Substitutions in a nanobody against a bacterial cell surface protein

The target is a bacterial cell surface protein, possibly a single domain of it: MEIPGRVTDIQSWAFFGNRLISLNIPDSVTNIGIQAFAGNQLTEVHLPKGIKDIKLGTFASNKLQFVIIPDGVTEIKSDAFINNQLTSVTIPDSVMNIEMNAFRDNRLTKVTLGPETTYSSYSFDSTVEIVGGKLIN

The starting nanobody, numbered sequentially along its chain like the target, is: QVQLVESGGGLVQAGGSLRLSCAASGSILSNYQRGWYRQAPGKQRELVATITSKGRTLYADSVKGRFTISRDNAKNTVYLQMNSLKPEDTAVYYCRHLAVDGDDYYDYWGQGTQVTVSS

Computed backbone of the complex, before any changes:
């Protein structure tokens, strides 16, 4: 699926529970609502460069294998990528906080975080090695 | 503020049915998702089924075809019809009401209702 290049705002639940397999979000998008793409079958997603956070459950319950978090994102909210198939994630130093369950129920083995990135013991599966960051529980 | 009252749980034999209800009261925003999560002993809470204010539904793979979520807008109530119940469906079932107003969201959980499926 390709979202038109003039779109700037994707509302909460806009594509919740659809059968989307692929998604290209244009860089014109600056806001993606909560759970907007939850419950699809996405294997990959292009995240727009202008977003400042990844909101609650935005990509929950998909089939993502890899994701690159854009520079400029400061918050990865609860459940953002819960229940996917991630084997790797790229998290830029701009990310200041990773909330509960954000990457839980994935296939990650090791994640590197910037020195100022805070996270909880529930942000990732308990088996994931975290390098860097600040655990806040 | 929203308050949630769950009902309809109990003990049932495998193959049986139960209907859960989640009635909401208070300041109910027009843009929301409501649904059910469950937590079995020693396991993490997991999604069961949800419905949005526009009528879109989502089901966990483990309950598709057996469970049906629906709503009665006049009563501000969401129902979960659970058919063909299995012992592995045994859990505390929590209603969740998640509402959005602009950039803000409001996340409410019920007290939980026990569902026990005996073999």
């Amino acid at each position: 699926m390709e979202i038109p290049g003039r779109v700037t705002d994707i509302q909460s639940w806009a594509f919740f529970g659809n059968r989307l397999i692929s998604l290209n979000i244009p860089d014109s998008v600056t806001n993606i609502g909560i759970q907007a793409f939850a419950g699809n079958q996405l294997t990959e997603v292009h995240l727009p460069k202008g977003i400042k956070d990844i909101k609650l459950g935005t990509f929950a319950s998909n089939k993502l294998q890899f994701v690159i978090i854009p520079d400029g994102v400061t918050e990865i909210k609860s459940d953002a990528f819960i229940n996917n198939q991630l084997t790797s994630v790229t998290i830029p130093d701009s990310v200041m906080n990773i909330e509960m369950n954000a990457f839980r129920d994935n296939r990650l083995t090791k994640v590197t975080l910037g020195p100022e990135t805070t996270y909880s013991s529930y942000s990732f599966d308990s088996t994931v090695e975290i390098v860097g960051g600040k655990l806040i529980n | 503020q929203v308050q949630l009252v769950e009902s309809g749980g109990g003990l049932v034999q495998a193959g049986g049915s139960l209907r859960l209800s989640c009635a909401a009261s208070g300041s109910i925003l027009s843009n929301y998702q409501r649904g059910w999560y469950r937590q079995a002993p020693g396991k993490q809470r997991e999604l069961v089924a949800t419905i949005t204010s526009k009528g879109r539904t989502l089901y966990a793979d483990s309950v598709k075809g057996r469970f049906t979520i629906s709503r009665d807008n006049a009563k501000n109530t969401v129902y979960l019809q659970m058919n063909s119940l299995k012992p592995e469906d045994t859990a505390v079932y929590y209603c969740r009401h998640l509402a959005v107003d602009g950039d803000d969201y409001y996340d409410y959980w019920g007290q939980g209702t026990q569902v026990t499926v005996s073999s």

All structures and binding changes here are a computational model's predictions, not experimental observations.

1. How would you characterise the predicted impact of Thr50 to Leu, in the binder's CDR2, on the bound state? It is greatly stabilised, and this variant becomes the baseline. Threonine only grazes the target's Phe16, whereas leucine packs against it. A longer, fully nonpolar side chain probably covers the aromatic ring better than a short one bearing a hydroxyl. Elsewhere, the binder's Arg45 gains a backbone hydrogen bond to target Arg104, while its Arg56 loses one to the backbone of target Trp13.

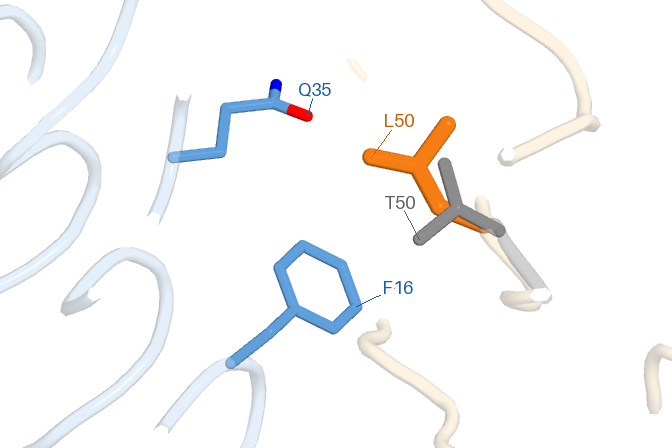
Thr50 to Leu beside target Phe16 and Gln35, with the old side chain in gray, the new one in orange and the target's residues in blue. The close-ups each come from a single predicted structure, whose polar contacts are dashed; the discussion ignores those that don't recur across predictions.

2. Up, down or flat: where does predicted binding go with Asp107 to Tyr, in the binder's CDR3? Far down, so the baseline stands. Aspartate has no stable contact with the target, and tyrosine finds one on target Leu56. However, the binder loses the packing of Asn31 on target Trp13, the packing of Gln33 on target Phe16, and the backbone hydrogen bond from Arg45 to target Arg104. The bulky ring may gain its contact by shifting the binder away from more valuable ones.

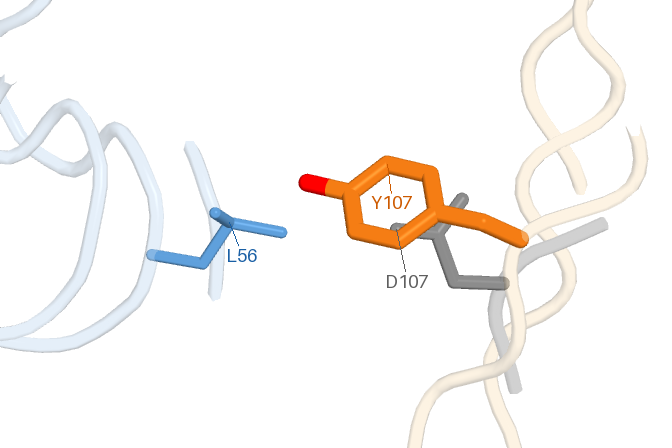
Asp107 to Tyr, shown with target Leu56.

3. Would one expect Arg56 to Lys, in the binder's CDR2, to bind less well than the baseline? No, comparable binding is expected, and arginine stays. Arginine lies against target Phe16 and Gly17, while lysine keeps the Phe16 contact and forms a hydrogen bond with target Asn18. The binder's Gln44 also picks up target Tyr122, and its Gln33 lets go of Phe16. Both residues offer a flexible hydrocarbon stem with a positive tip, which probably makes them interchangeable here.

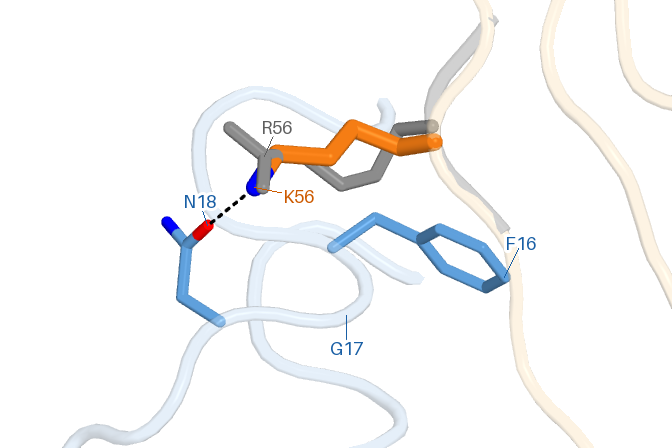
Arg56 to Lys near target Phe16, Gly17 and Asn18.

4. Does Leu98 to Val, in the binder's CDR3, help or harm predicted binding? It harms it badly and is dropped. Leucine rests on target Trp13 and Ile34, but valine leaves both and meets target Leu56 instead. A new salt bridge between the binder's Arg96 and target Asp79 does not make up the difference. Valine is one carbon shorter, so it seems to lack the reach for this hydrophobic patch.

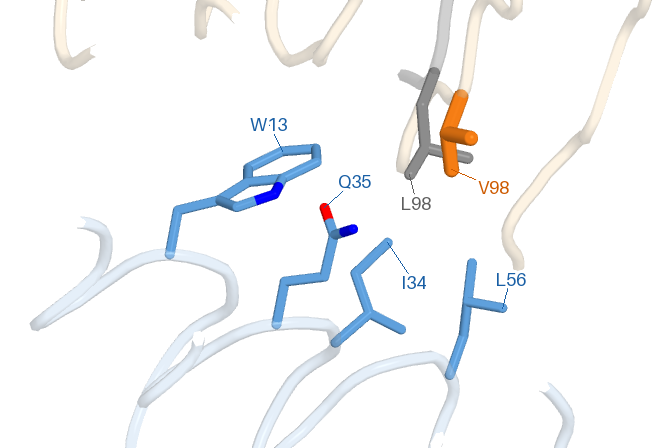
Leu98 to Val among target Trp13, Ile34, Gln35 and Leu56.

5. Is the pairing of Tyr32 to Lys in the binder's CDR1 and Leu98 to Phe in its CDR3 predicted to be harmful or helpful to the complex? Very harmful, and neither is kept. In the baseline, Tyr32 only brushes target Trp13, while Leu98 sits against target Trp13 and Ile34. The variant cannot be placed reliably on the target, leaving no new contacts to read. One substitution adds charge and the other adds bulk, and this step alone cannot divide the blame.

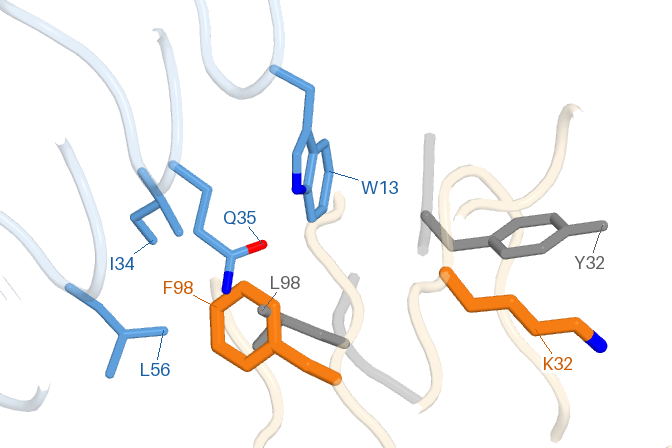
Leu98 to Phe and Tyr32 to Lys, with target Trp13, Ile34, Gln35 and Leu56.

6. What is Leu50 to Tyr, in the binder's CDR2, predicted to do to the bound state? It strongly destabilises it, so leucine remains. Leucine's contact with target Phe16 gives way to a model with no trustworthy binding arrangement. Aromatic rings often pair well, but tyrosine is larger and more rigid than leucine and has a hydroxyl to accommodate. Together with the threonine result, this suggests a space suited to a medium-sized nonpolar group.

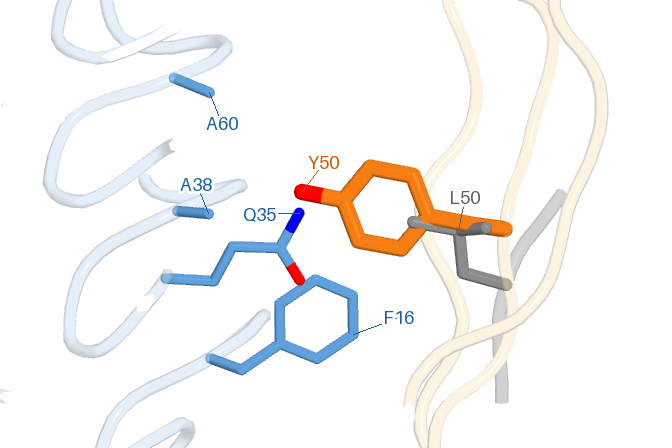
Leu50 to Tyr, with target Phe16, Gln35, Ala38 and Ala60.

7. Does modelled binding go up, go down or stay flat with Leu98 to Phe alone, in the binder's CDR3? It goes sharply down, and the baseline is unchanged. Where leucine nestles against target Trp13 and Ile34, phenylalanine leaves the complex without a dependable geometry, perhaps because its broad ring does not fit. This substitution is enough to produce a loss like that in step 5, so the effect of Lys32 remains unknown.

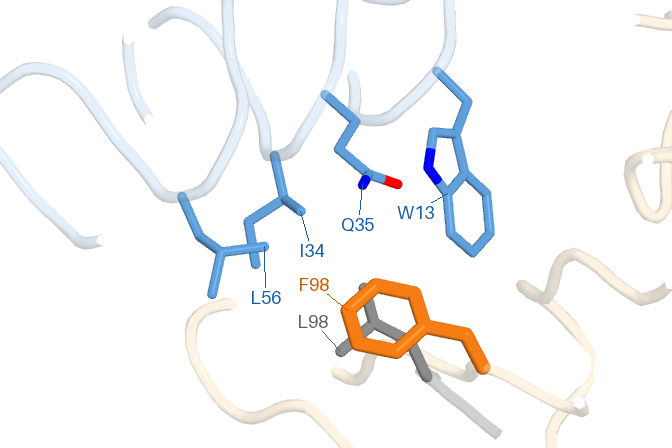
Leu98 to Phe beside target Trp13, Ile34, Gln35 and Leu56.

8. Should one anticipate weaker binding than the baseline's from Arg56 to His, in the binder's CDR2? Yes, much weaker binding is predicted, and arginine is retained. Arginine runs along target Phe16 and Gly17, whereas histidine makes only glancing contact with Phe16. The binder's Gln44 also comes away from target Arg104. Histidine is shorter and mostly uncharged at neutral pH, so it probably lacks the reach, or the charge, that arginine and lysine share.

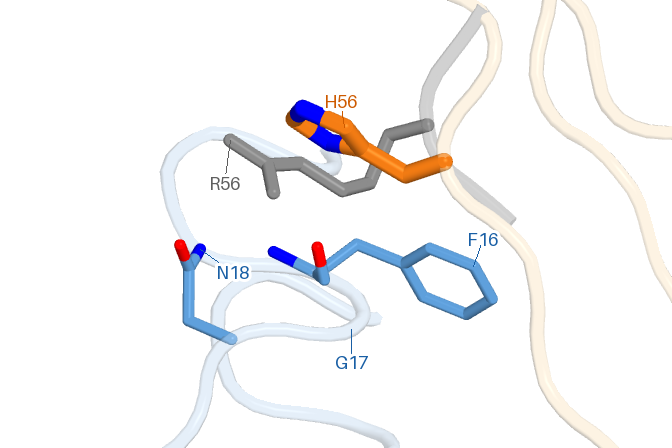
Arg56 to His, with target Phe16, Gly17 and Asn18.

9. Plainly put, do Tyr32 to Arg in the binder's CDR1 and Leu58 to Ile in its CDR2 together help or harm predicted binding? They harm it greatly, and both are set aside. Beforehand, Tyr32 skims target Trp13 and Leu58 lies against target Phe16 and Gly39. Afterwards, the binder's placement is too uncertain to assign contacts. The added charge could be responsible, or isoleucine's branch closer to the backbone, but neither is tested alone.

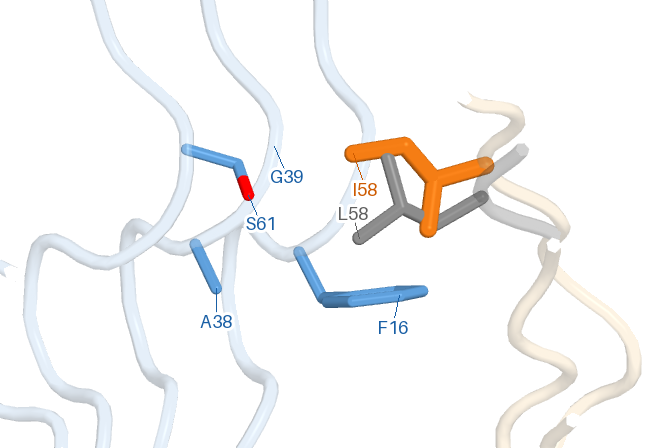
Leu58 to Ile, one of this step's substitutions, with target Phe16, Ala38, Gly39 and Ser61.

10. Is Leu98 to Ile, in the binder's CDR3, harmful or helpful to the modelled complex? Neither: it is roughly neutral, and leucine stays. Isoleucine holds on to target Trp13 but gives up target Ile34, and the binder's Gln33 loses target Phe16. Because isoleucine is branched like valine yet as large as leucine, the result suggests that size matters more here than the position of the branch.

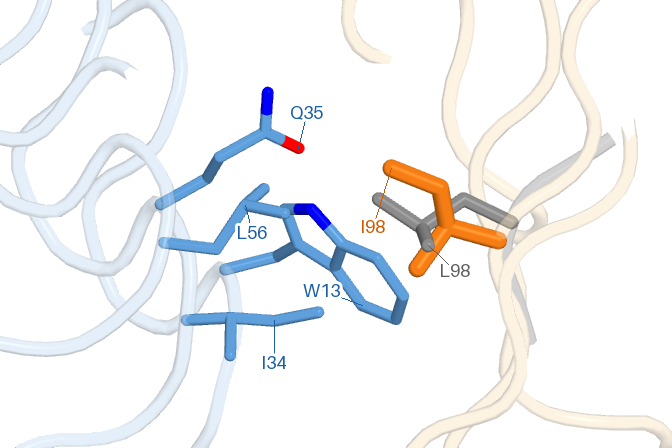
Leu98 to Ile among target Trp13, Ile34, Gln35 and Leu56.

11. How does Tyr32 to Asn, in the binder's CDR1, affect the predicted bound state? It stabilises it, and Asn32 is carried forward in the new baseline. Both the large aromatic residue and the small polar one make only marginal contact with target Trp13. Meanwhile, the binder's Gln33 loses its packing on target Phe16, and its Gln44 loses a hydrogen bond to target Arg104. These contacts do not explain the gain.

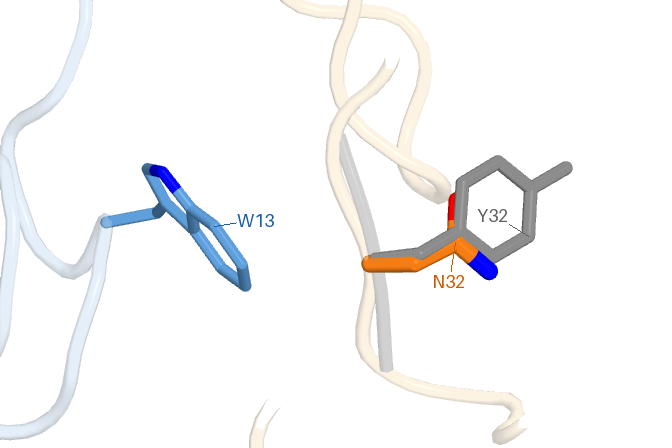
Tyr32 to Asn near target Trp13.

12. Is predicted binding up, down or flat with Gln33 to Ala in the binder's CDR1 plus Leu50 to Ile in its CDR2? Up, and both join the baseline. Alanine keeps glutamine's contact with target Trp13 while giving up its hydrogen bond to target Gln35. Isoleucine sits against target Phe16, as leucine does, and the binder's Leu98 now also reaches target Leu56. Trimming position 33 may let the hydrophobic surfaces settle together, though neither substitution can be credited separately. The hydrogen bond to Gln35 appears dispensable in this combination.

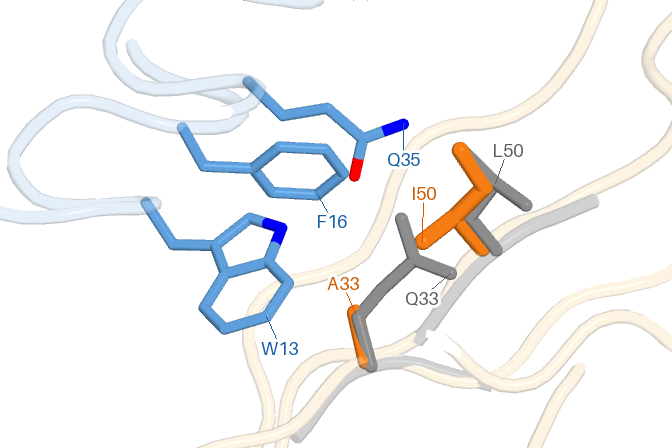
Gln33 to Ala and Leu50 to Ile, with target Trp13, Phe16 and Gln35.

13. Would one expect Tyr105 to Thr, in the binder's CDR3, to bind less well than the baseline? Yes, weaker binding is expected, so tyrosine is kept. Its ring spans target Ile34 and Leu56, while threonine reaches only Ile34. The binder's Leu98 also slips off target Trp13, and a new contact between its Gln44 and target Tyr122 does not compensate. The broad ring probably both covers these nonpolar residues and helps hold the loop in place.

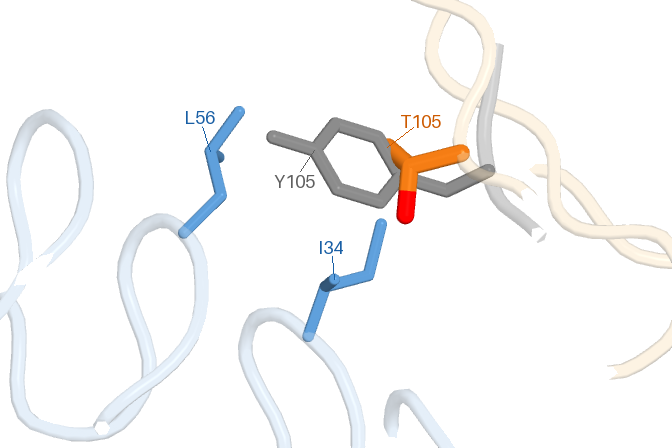
Tyr105 to Thr beside target Ile34 and Leu56.

14. Do Ala33 to Gly in the binder's CDR1 and Leu98 to Met in its CDR3 jointly help or harm predicted binding? They harm it, and neither is adopted. Without alanine's methyl group, position 33 scarcely meets target Trp13. Methionine retains target Trp13 and Leu56 but trades Ile34 for Gln35. The binder's Tyr105 gains target Lys55 and its Asp107 gains target Leu56, yet the pair still falls short. Thinner packing on Trp13 or the added flexibility of either residue could be the cause.

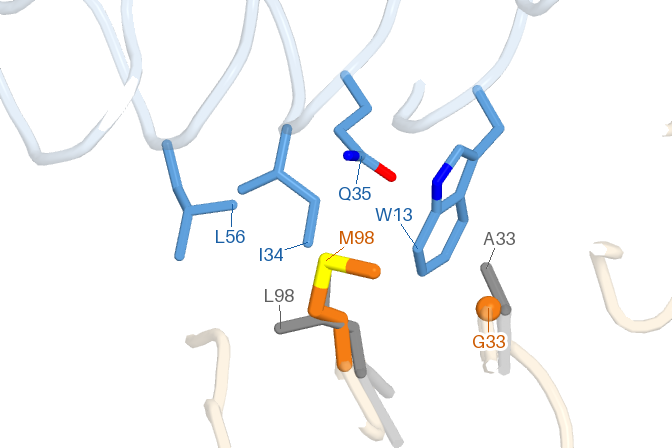
Leu98 to Met and Ala33 to Gly, with target Trp13, Ile34, Gln35 and Leu56.

15. Is Arg56 to Trp, in the binder's CDR2, predicted to be harmful or helpful to the complex? Harmful, and arginine stays. In this baseline, arginine lies on target Phe16 and forms a hydrogen bond with target Asn18, but tryptophan preserves only the Phe16 contact. The binder's Asp107 gains target Leu56, while its Leu98 loses target Trp13. As with histidine, a ring seems a poor replacement for a flexible chain with a charged tip.

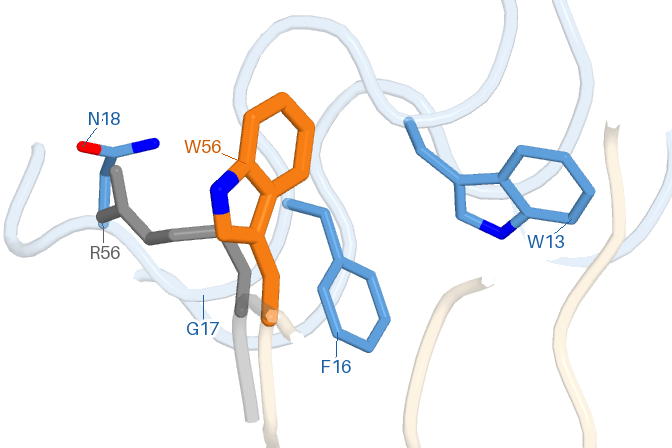
Arg56 to Trp, with target Trp13, Phe16, Gly17 and Asn18.

The best design overall comes from step 12. It differs from the start by Tyr32 to Asn, Gln33 to Ala and Thr50 to Ile, and it is predicted to bind far better, with a confidently modelled interface.

Its sequence is: QVQLVESGGGLVQAGGSLRLSCAASGSILSNNARGWYRQAPGKQRELVAIITSKGRTLYADSVKGRFTISRDNAKNTVYLQMNSLKPEDTAVYYCRHLAVDGDDYYDYWGQGTQVTVSS

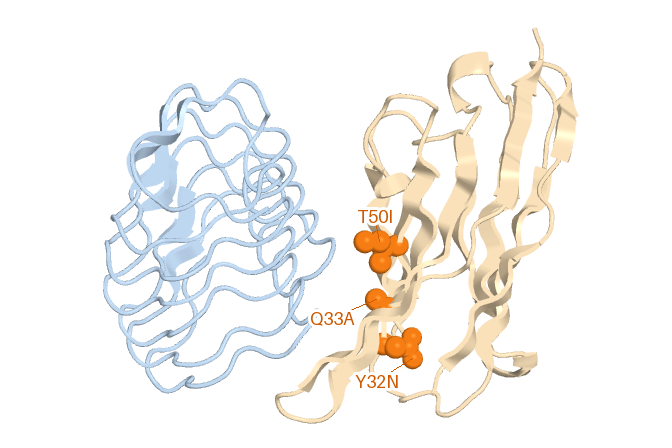
The whole final complex, with the target in pale blue, the binder in pale orange and the side chains that differ from the start as orange spheres.

What does this target want from a binder? The predictions favor close nonpolar packing around its Trp13, Phe16, Ile34 and Leu56. Target Phe16 is covered by binder positions 50, 52, 56 and 58. Position 50 does best with a medium-sized aliphatic residue, leucine or, alongside Ala33, isoleucine. Position 56 favors arginine or lysine, either of which can also form a hydrogen bond with target Asn18.

Target Trp13 is met by the binder's Asn31, Ala33, Thr52, Leu98 and Val100, and the last two join Tyr105 on target Ile34. The predictions favor leucine or isoleucine at 98, tyrosine over threonine at 105, and asparagine over tyrosine at 32. The binder's Gln44 and Arg45 contact target Arg104, and its Arg96 forms a salt bridge with target Asp79, but these positions are never varied, so their worth is unknown.

The predictions disfavor tyrosine at binder positions 50 and 107, valine or phenylalanine at 98, and histidine or tryptophan at 56. Lys32, Arg32, Ile58, Gly33 and Met98 appear only in losing pairs and cannot be judged individually. Throughout, the modelled outcomes favor side chains of fitting size, and an extra contact is no guarantee of stronger predicted binding.